Q: A tryptophan sits among the helical residues of this site on an archaeal winged helix-turn-helix domain-containing protein. How does a 91-residue minibinder meet it?

Target: MNDIMSLFGDQAGKLWQTLHDRGPLSEQELLSVAHFTEPQLHTAVGWLARENKIRKEQNNFMLGETNLVPMIGKDAGKIWRALEIWGEVDVTSLSRLSRIVEHDVFTAVGWLAREGKIDGAIHNFNEKKVMFWLK

Starting binder: SLLDRYSADDFRRARRILERRLEIAASGEGAEEKRQAYVASLSEEDRELYRRVAYDMFRRELLKVEAEDLLDQGRAFAERIARFEELAAAQ

The two are predicted to dock like this:
């Protein structure tokens, strides 16, 4: 059983610990060396950004006071609105409706989940087979 | 095809659910409470039907909806479902 709050919190904890232990890392290094999948990484970024614990400088993620609020907040507002209107929506459809690329949709979802505003049903998160809805 | 999978009644029921969601989303004050109450009022059969019709339509028809505003996209999509309702009734 995959409760999205528990799953996303665990993924965010892993990202936090990785950056704590190894310092700044690029997206590609996180995917290849730390073995994140793209959905895992991007949701963890959104979750940690909502906690004010992650920043991005140039190509690297690192722990610190976040500088990601303006972009993620805009995306999260659009995703929230799409869920308000359409109900239960998978990631691919959210991307099409909002005109936000899928990795940024996952980041917005991580942000909204950390705010306690969404729930989801996970068939296969790493293959992007996941649906979300507003609480 | 969508017409092989769904009847005119299926499309009509899905369209009416989307239209009600759109009315609630556009209503302003109290919209979240109205949405929660409306969704709770739907039978599991209607929720499942809406989910299936909407998702099949998303995969096949969403790119044909060109409005920029999300409410306008929803209204255009409801009109697209109405078109399939008409086509199914003509079978």
């Amino acid at each position: 059983m995959n409760d999205i709050m528990s799953l996303f919190g665990d993924q965010a904890g892993k990202l936090w610990q990785t950056l704590h232990d190894r310092g700044p890392l690029s997206e590609q290094e996180l995917l290849s060396v730390a073995h994140f999948t793209e959905p895992q990484l991007h949701t963890a970024v959104g979750w940690l950004a909502r906690e004010n614990k992650i920043r991005k400088e140039q190509n690297n993620f690192m722990l610190g006071e976040t500088n990601l609020v303006p972009m993620i907040g805009k995306d999260a507002g659009k995703i929230w609105r799409a869920l308000e209107i359409w109900g239960e929506v998978d990631v691919t459809s959210l991307s099409r409706l909002s005109r936000i690329v899928e990795h940024d949709v996952f980041t917005a979802v991580g942000w909204l989940a950390r705010e306690g505003k969404i729930d989801g049903a996970i068939h296969n998160f790493n293959e992007k087979k996941v649906m979300f809805w507003l609480k | 095809s969508l017409l092989d999978r769904y009847s005119a009644d299926d499309f009509r029921r899905a369209r009416r659910i989307l239209e009600r969601r759109l009315e609630i989303a556009a209503s302003g004050e109290g919209a979240e409470e109205k949405r929660q109450a409306y969704v709770a009022s739907l039978s599991e059969e209607d929720r499942e039907l809406y989910r299936r019709v909407a998702y099949d339509m998303f995969r096949r028809e969403l790119l044909k909806v060109e409005a920029e505003d999300l409410l306008d996209q929803g209204r255009a999509f409801a009109e697209r479902i109405a078109r399939f309702e008409e086509l199914a009734a003509a079978q």

A: All structures and binding effects here are model predictions, not experimental findings. That tryptophan, target W86, lies against binder F58 and F77, while binder Y50 hydrogen-bonds to its backbone. Binder R21 hydrogen-bonds to the backbone of target E84 and I85, and binder leucines cover target I85 and L97. Each round is compared with the baseline, the best design so far.

Q: Does D10→N + Q73→P make it bind better?

A: No, predicted binding worsens, with no reliable placement. Binder D10 has no steady contact, and Q73 only grazes the target. Proline may disrupt helix 4.

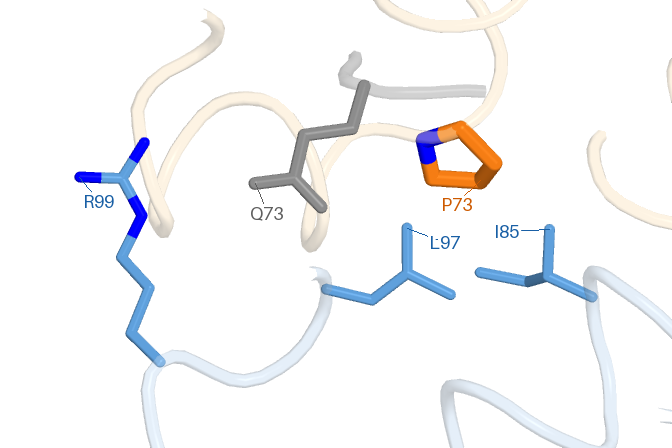
Q73→P overlaid on the baseline pose near target I85, L97 and R99, with the old side chain gray, the new orange and target residues blue. Each close-up shows one of several predicted models, with close polar atoms joined by dashes; the discussion ignores those that don't recur across predictions.

Q: Is the binder improved by V65→A + E68→M + L71→K?

A: It appears not; modelled binding worsens and the pose is uncertain. The two loop positions make little contact, but binder L71 rests against target R81 and I85, where lysine's positive charge probably fits poorly.

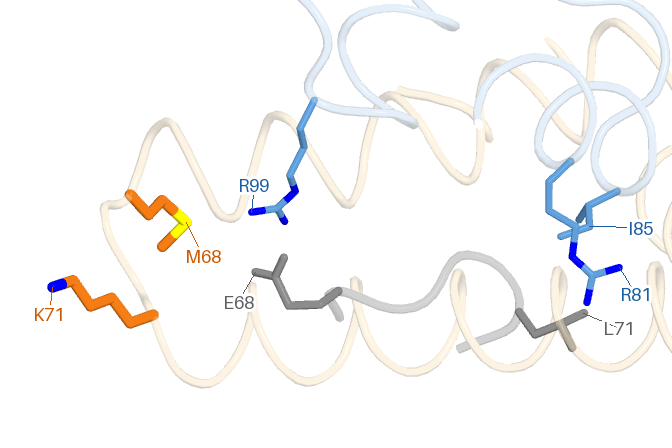
L71→K + E68→M overlaid on the baseline pose near target R81, I85 and R99.

Q: True or false: Q36→K + F77→M strengthens binding.

A: True, predicted binding improves greatly, making this the baseline. Binder position 36 still only brushes target K135, and methionine keeps phenylalanine's contact with target W86. Binder L18 now meets that tryptophan too, and Q73 hydrogen-bonds to the backbone of target L97. A slimmer residue at 77 may let the helices settle, though neither replacement is tested alone.

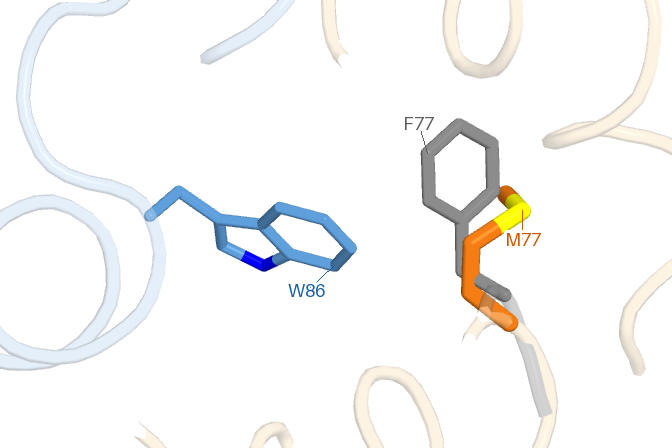
F77→M beside target W86.

Q: Say we put in L18→E + V65→L. Gain, loss, or no real change?

A: A large predicted loss, with no dependable pose. Binder V65 only skims target R99, but L18 lies against target W86, whose ring probably suits leucine better than a carboxylate.

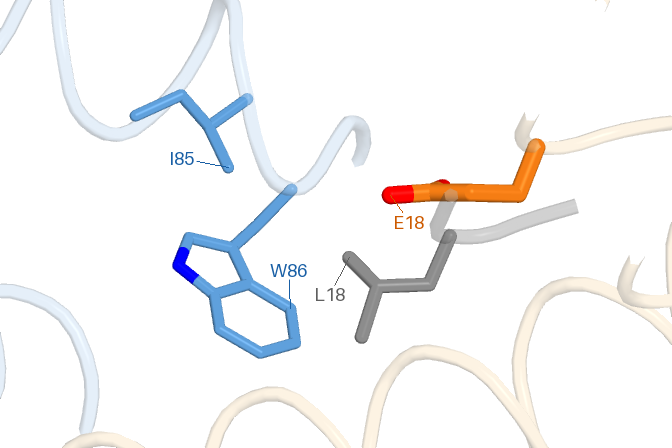
L18→E overlaid on the baseline pose near target I85 and W86.

Q: Briefly, how does R21→K + Y55→S change binding?

A: It sharply erodes predicted binding, leaving the placement unresolved. Binder Y55 hardly reaches target D90, whereas R21 bonds to the backbone of target E84 and I85. Lysine keeps the charge but may lack the reach and hydrogen-bond geometry.

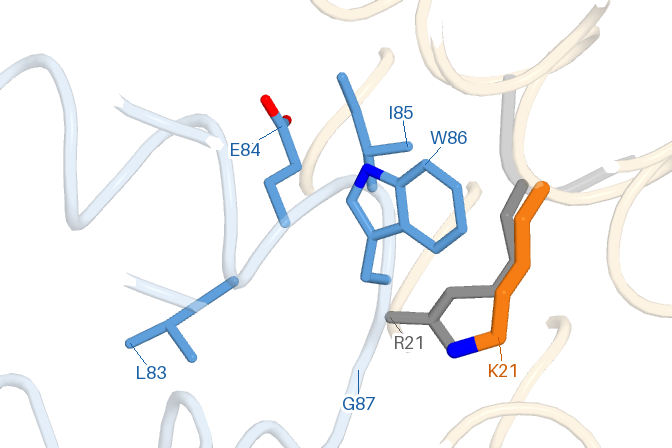
R21→K beside target L83 through G87.

Q: Does A67→L + L71→Y + G74→L help it bind?

A: No, it is predicted to bind far worse, without a clear pose. Binder A67 and G74 lightly touch target R99 and W86 respectively, and L71 fits against target R81 and I85. Enlarging all three may crowd the interface.

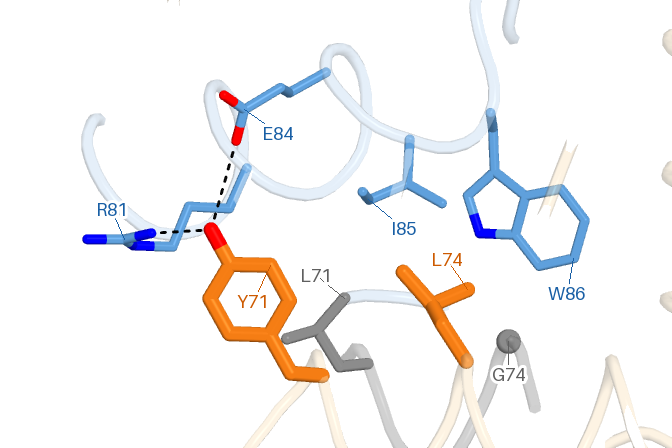
L71→Y + G74→L near target R81, E84, I85 and W86.

Q: Is L2→F + R21→N + G74→A an improvement?

A: It appears not; computed binding falls steeply and no firm arrangement emerges. Binder L2 and G74 make little or no contact, while asparagine is probably too short to reproduce R21's bonds to the target backbone.

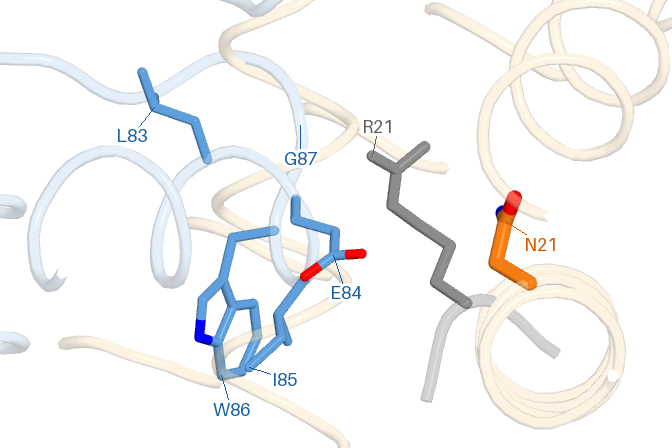
R21→N overlaid on the baseline pose near target L83 through G87.

Q: True or false: R21→P + A31→G tightens binding.

A: False; predicted binding gets much weaker, and the pose is unreliable. Proline cannot donate binder R21's hydrogen bonds. Binder A31 only grazes target E84, but both replacements may also destabilize their helices.

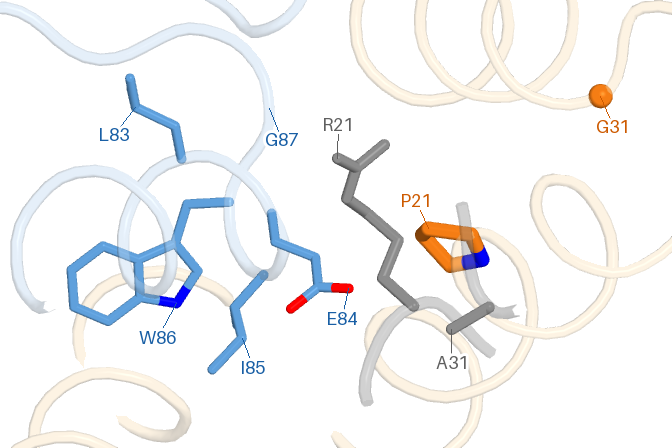
R21→P + A31→G near target L83 through G87.

Q: Suppose we make Q73→L + M77→V. Gain, loss, or neither?

A: A large predicted gain, and the new baseline. Binder L73 stays against target L97 without glutamine's hydrogen bond, and V77 stays against target W86. Binder L70 picks up target K78, while R51 loses its salt bridge to target E88. Snugger nonpolar packing along helix 4 may be responsible, but the credit cannot be divided.

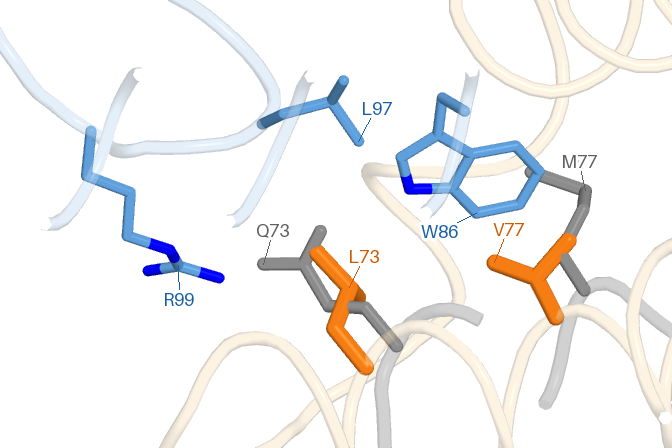
Q73→L + M77→V beside target W86, L97 and R99.

Q: What does R21→K + L62→S do?

A: It erodes modelled binding severely. Binder K21 loses arginine's backbone bonds and scarcely reaches target E84 and I85, while S62 gives up leucine's contact with target R96 and L97. New contacts elsewhere apparently cannot compensate.

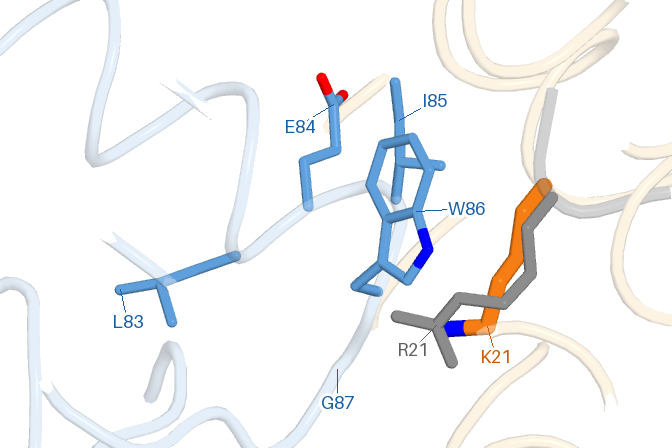
R21→K near target L83 through G87.

Q: Does A31→L + R51→I + L62→A give better binding?

A: No, predicted binding is far worse. Binder L31 and I51 turn light touches into packing against target E84 and E88 respectively, but A62 lets go of target R96 and L97, and binder L18 leaves target W86. Nonpolar contact with acidic residues seems a poor trade.

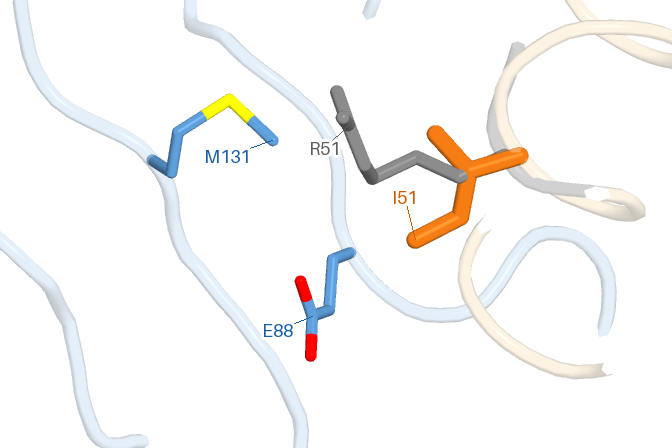
R51→I beside target E88 and M131.

Q: Is the binder improved by Y55→W + V65→I?

A: It appears not; expected binding worsens greatly. Both positions previously make only glancing contact. Now binder W55 meets target S93 and L97, and I65's backbone bonds to target R99. However, binder L18, F58 and L62 lose target W86, S93 and R96 respectively, so the added bulk may displace better packing.

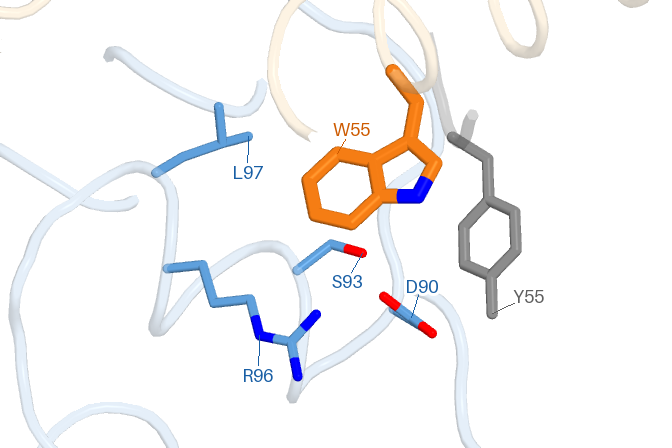
Y55→W near target D90, S93, R96 and L97.

Q: True or false: R21→M + L71→E strengthens binding.

A: False; computed binding gets far weaker, with no settled placement. Both original residues touch target I85. Methionine lacks arginine's hydrogen-bond donors, and glutamate probably suits that nonpolar neighbor badly.

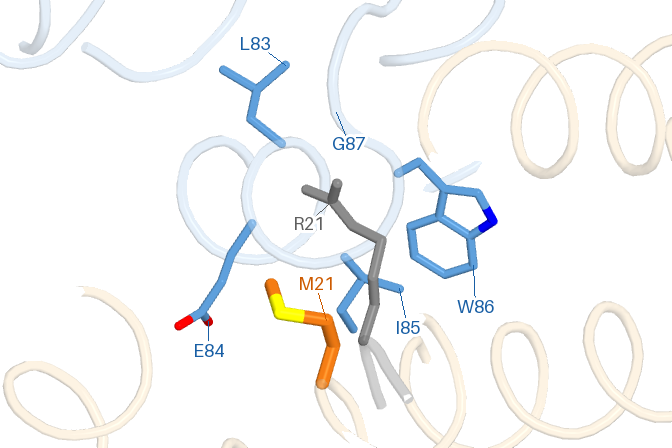
R21→M beside target L83 through G87.

Q: Say we introduce L18→F + R21→I + V77→R. Gain, loss, or no real change?

A: A heavy predicted loss, with the pose in doubt. Binder L18 and V77 both contact target W86, so bulk and charge may crowd it, while isoleucine cannot supply binder R21's hydrogen bonds.

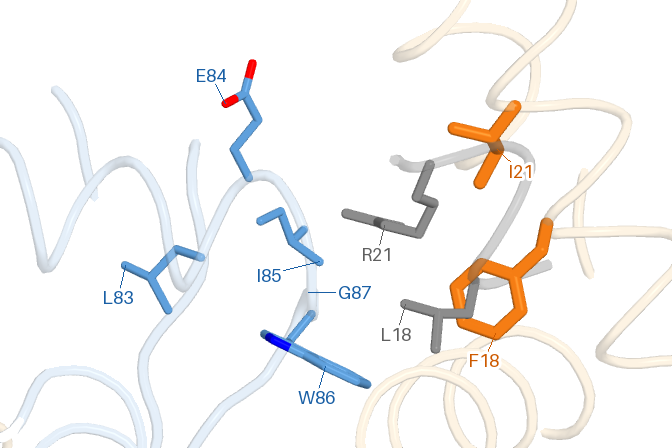
R21→I + L18→F overlaid on the baseline pose near target L83 through G87.

Q: How does L22→Y + R35→Y change binding?

A: It erodes predicted binding badly, and no trustworthy pose remains. Binder L22 lies against target I85, and R35 against target E84 and L134. Rigid rings may not fit those spaces.

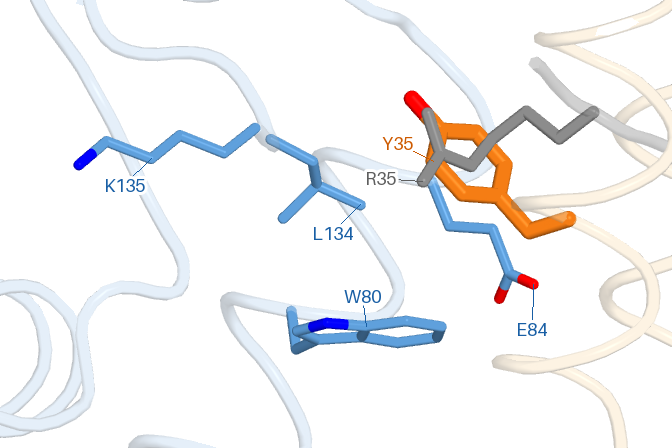
R35→Y near target W80, E84, L134 and K135.

Q: Does A25→L + Y50→W + G74→A make it bind better?

A: No, modelled binding is much worse. Binder L25 spreads across target R81, E84 and I85 but loses alanine's backbone bond to R81. Binder W50 shifts its bond from the backbone of target I85 to W86, which binder A74 now also packs against. Binder R21 and L22 stop packing against target I85, suggesting that larger side chains nudge helix 1 aside.

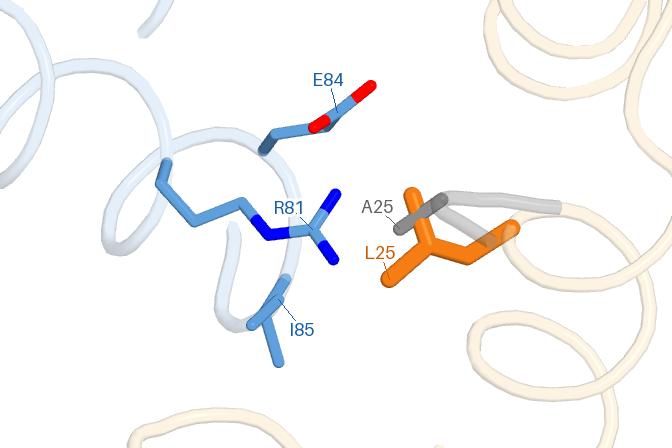
A25→L beside target R81, E84 and I85.

Q: Is the design improved by Y50→W + V77→I?

A: It appears not; predicted binding worsens. Both positions still contact target W86, and binder W50's hydrogen bond again moves there from target I85. Binder A54 loses target W86 and L70 loses target K78, perhaps through crowding around the tryptophan.

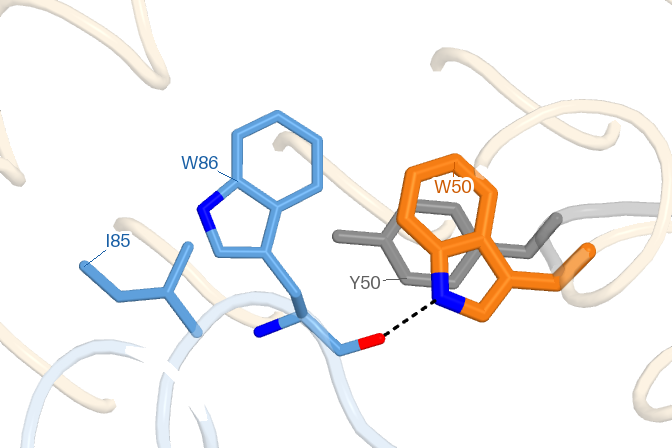
Y50→W beside target I85 and W86.

Q: True or false: F58→I + L73→Q + R83→E strengthens binding.

A: True, predicted binding improves, and this becomes the baseline. Binder I58 keeps phenylalanine's contacts with target W86, S93 and L97 and adds R96. Binder Q73 regains its bond to the backbone of target L97, while binder position 83 stays off the interface. Binder A67's backbone now bonds to target R99, and Y50's bond moves to target W86. Better fit and added hydrogen bonding may both contribute.

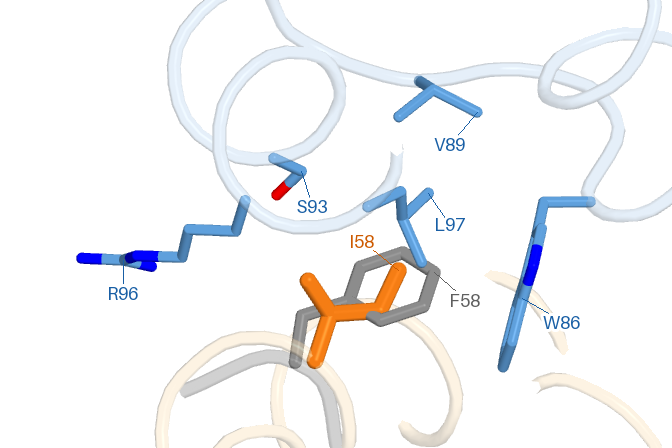
F58→I among target W86, V89, S93, R96 and L97.

Q: Suppose we add R21→E + R35→K. Gain, loss, or neither?

A: A large predicted loss, with no convincing placement. Glutamate probably repels the backbone oxygens of target E84 and I85, which binder R21 engages. Lysine may also cover target E84 and L134 less well than binder R35 does.

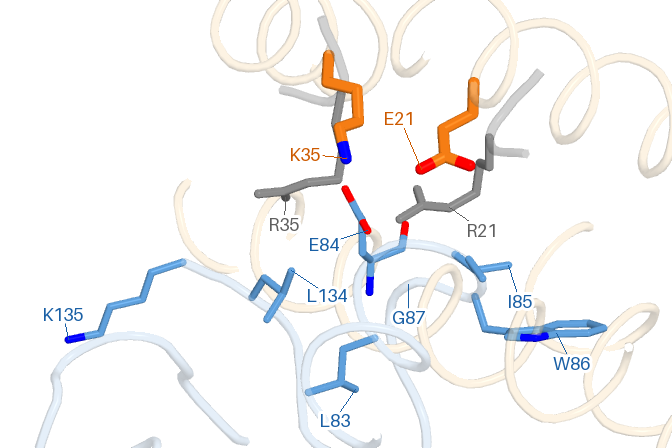
R21→E + R35→K overlaid on the baseline pose near target L83 through G87, L134 and K135.

Q: Which design ranks highest overall?

A: The one carrying Q36→K + F58→I + F77→V + R83→E, with position 73 back at glutamine. It is predicted to bind far better than the start, with a confidently modelled interface.

Its sequence: SLLDRYSADDFRRARRILERRLEIAASGEGAEEKRKAYVASLSEEDRELYRRVAYDMIRRELLKVEAEDLLDQGRAVAERIAEFEELAAAQ

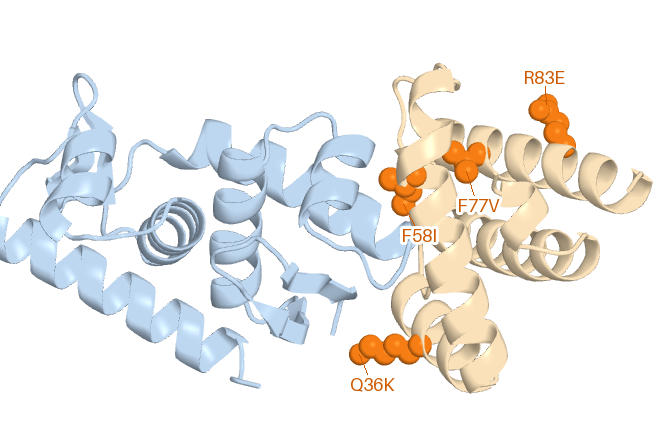
The whole complex, with the target pale blue, the binder pale orange and side chains that differ from the start as orange spheres.

Q: What does this target want from a binder?

A: The predictions favor close nonpolar packing around target I85, W86 and L97, edged with hydrogen bonds to the target backbone. Binder L18, Y50, A54, I58 and V77 surround the tryptophan, with compact branched side chains at 58 and 77. Binder L22 and L71 cover target I85, and binder L62 covers target R96 and L97.

For polar contacts, they favor binder R21 at the backbone of target E84 and I85; every variant replacing it ranks far lower. Binder Y50 and Q73 add bonds to the target backbone, though leucine also serves at 73, and binder R35 lies along target E84 and L134.

Because the replacements come in groups, these preferences are inferences. The predictions argue against charge at binder 18, 71 or 77, shrinking 62, proline within helices, and extra bulk at 25, 50, 55 or 74, where new contacts can come at the expense of existing ones.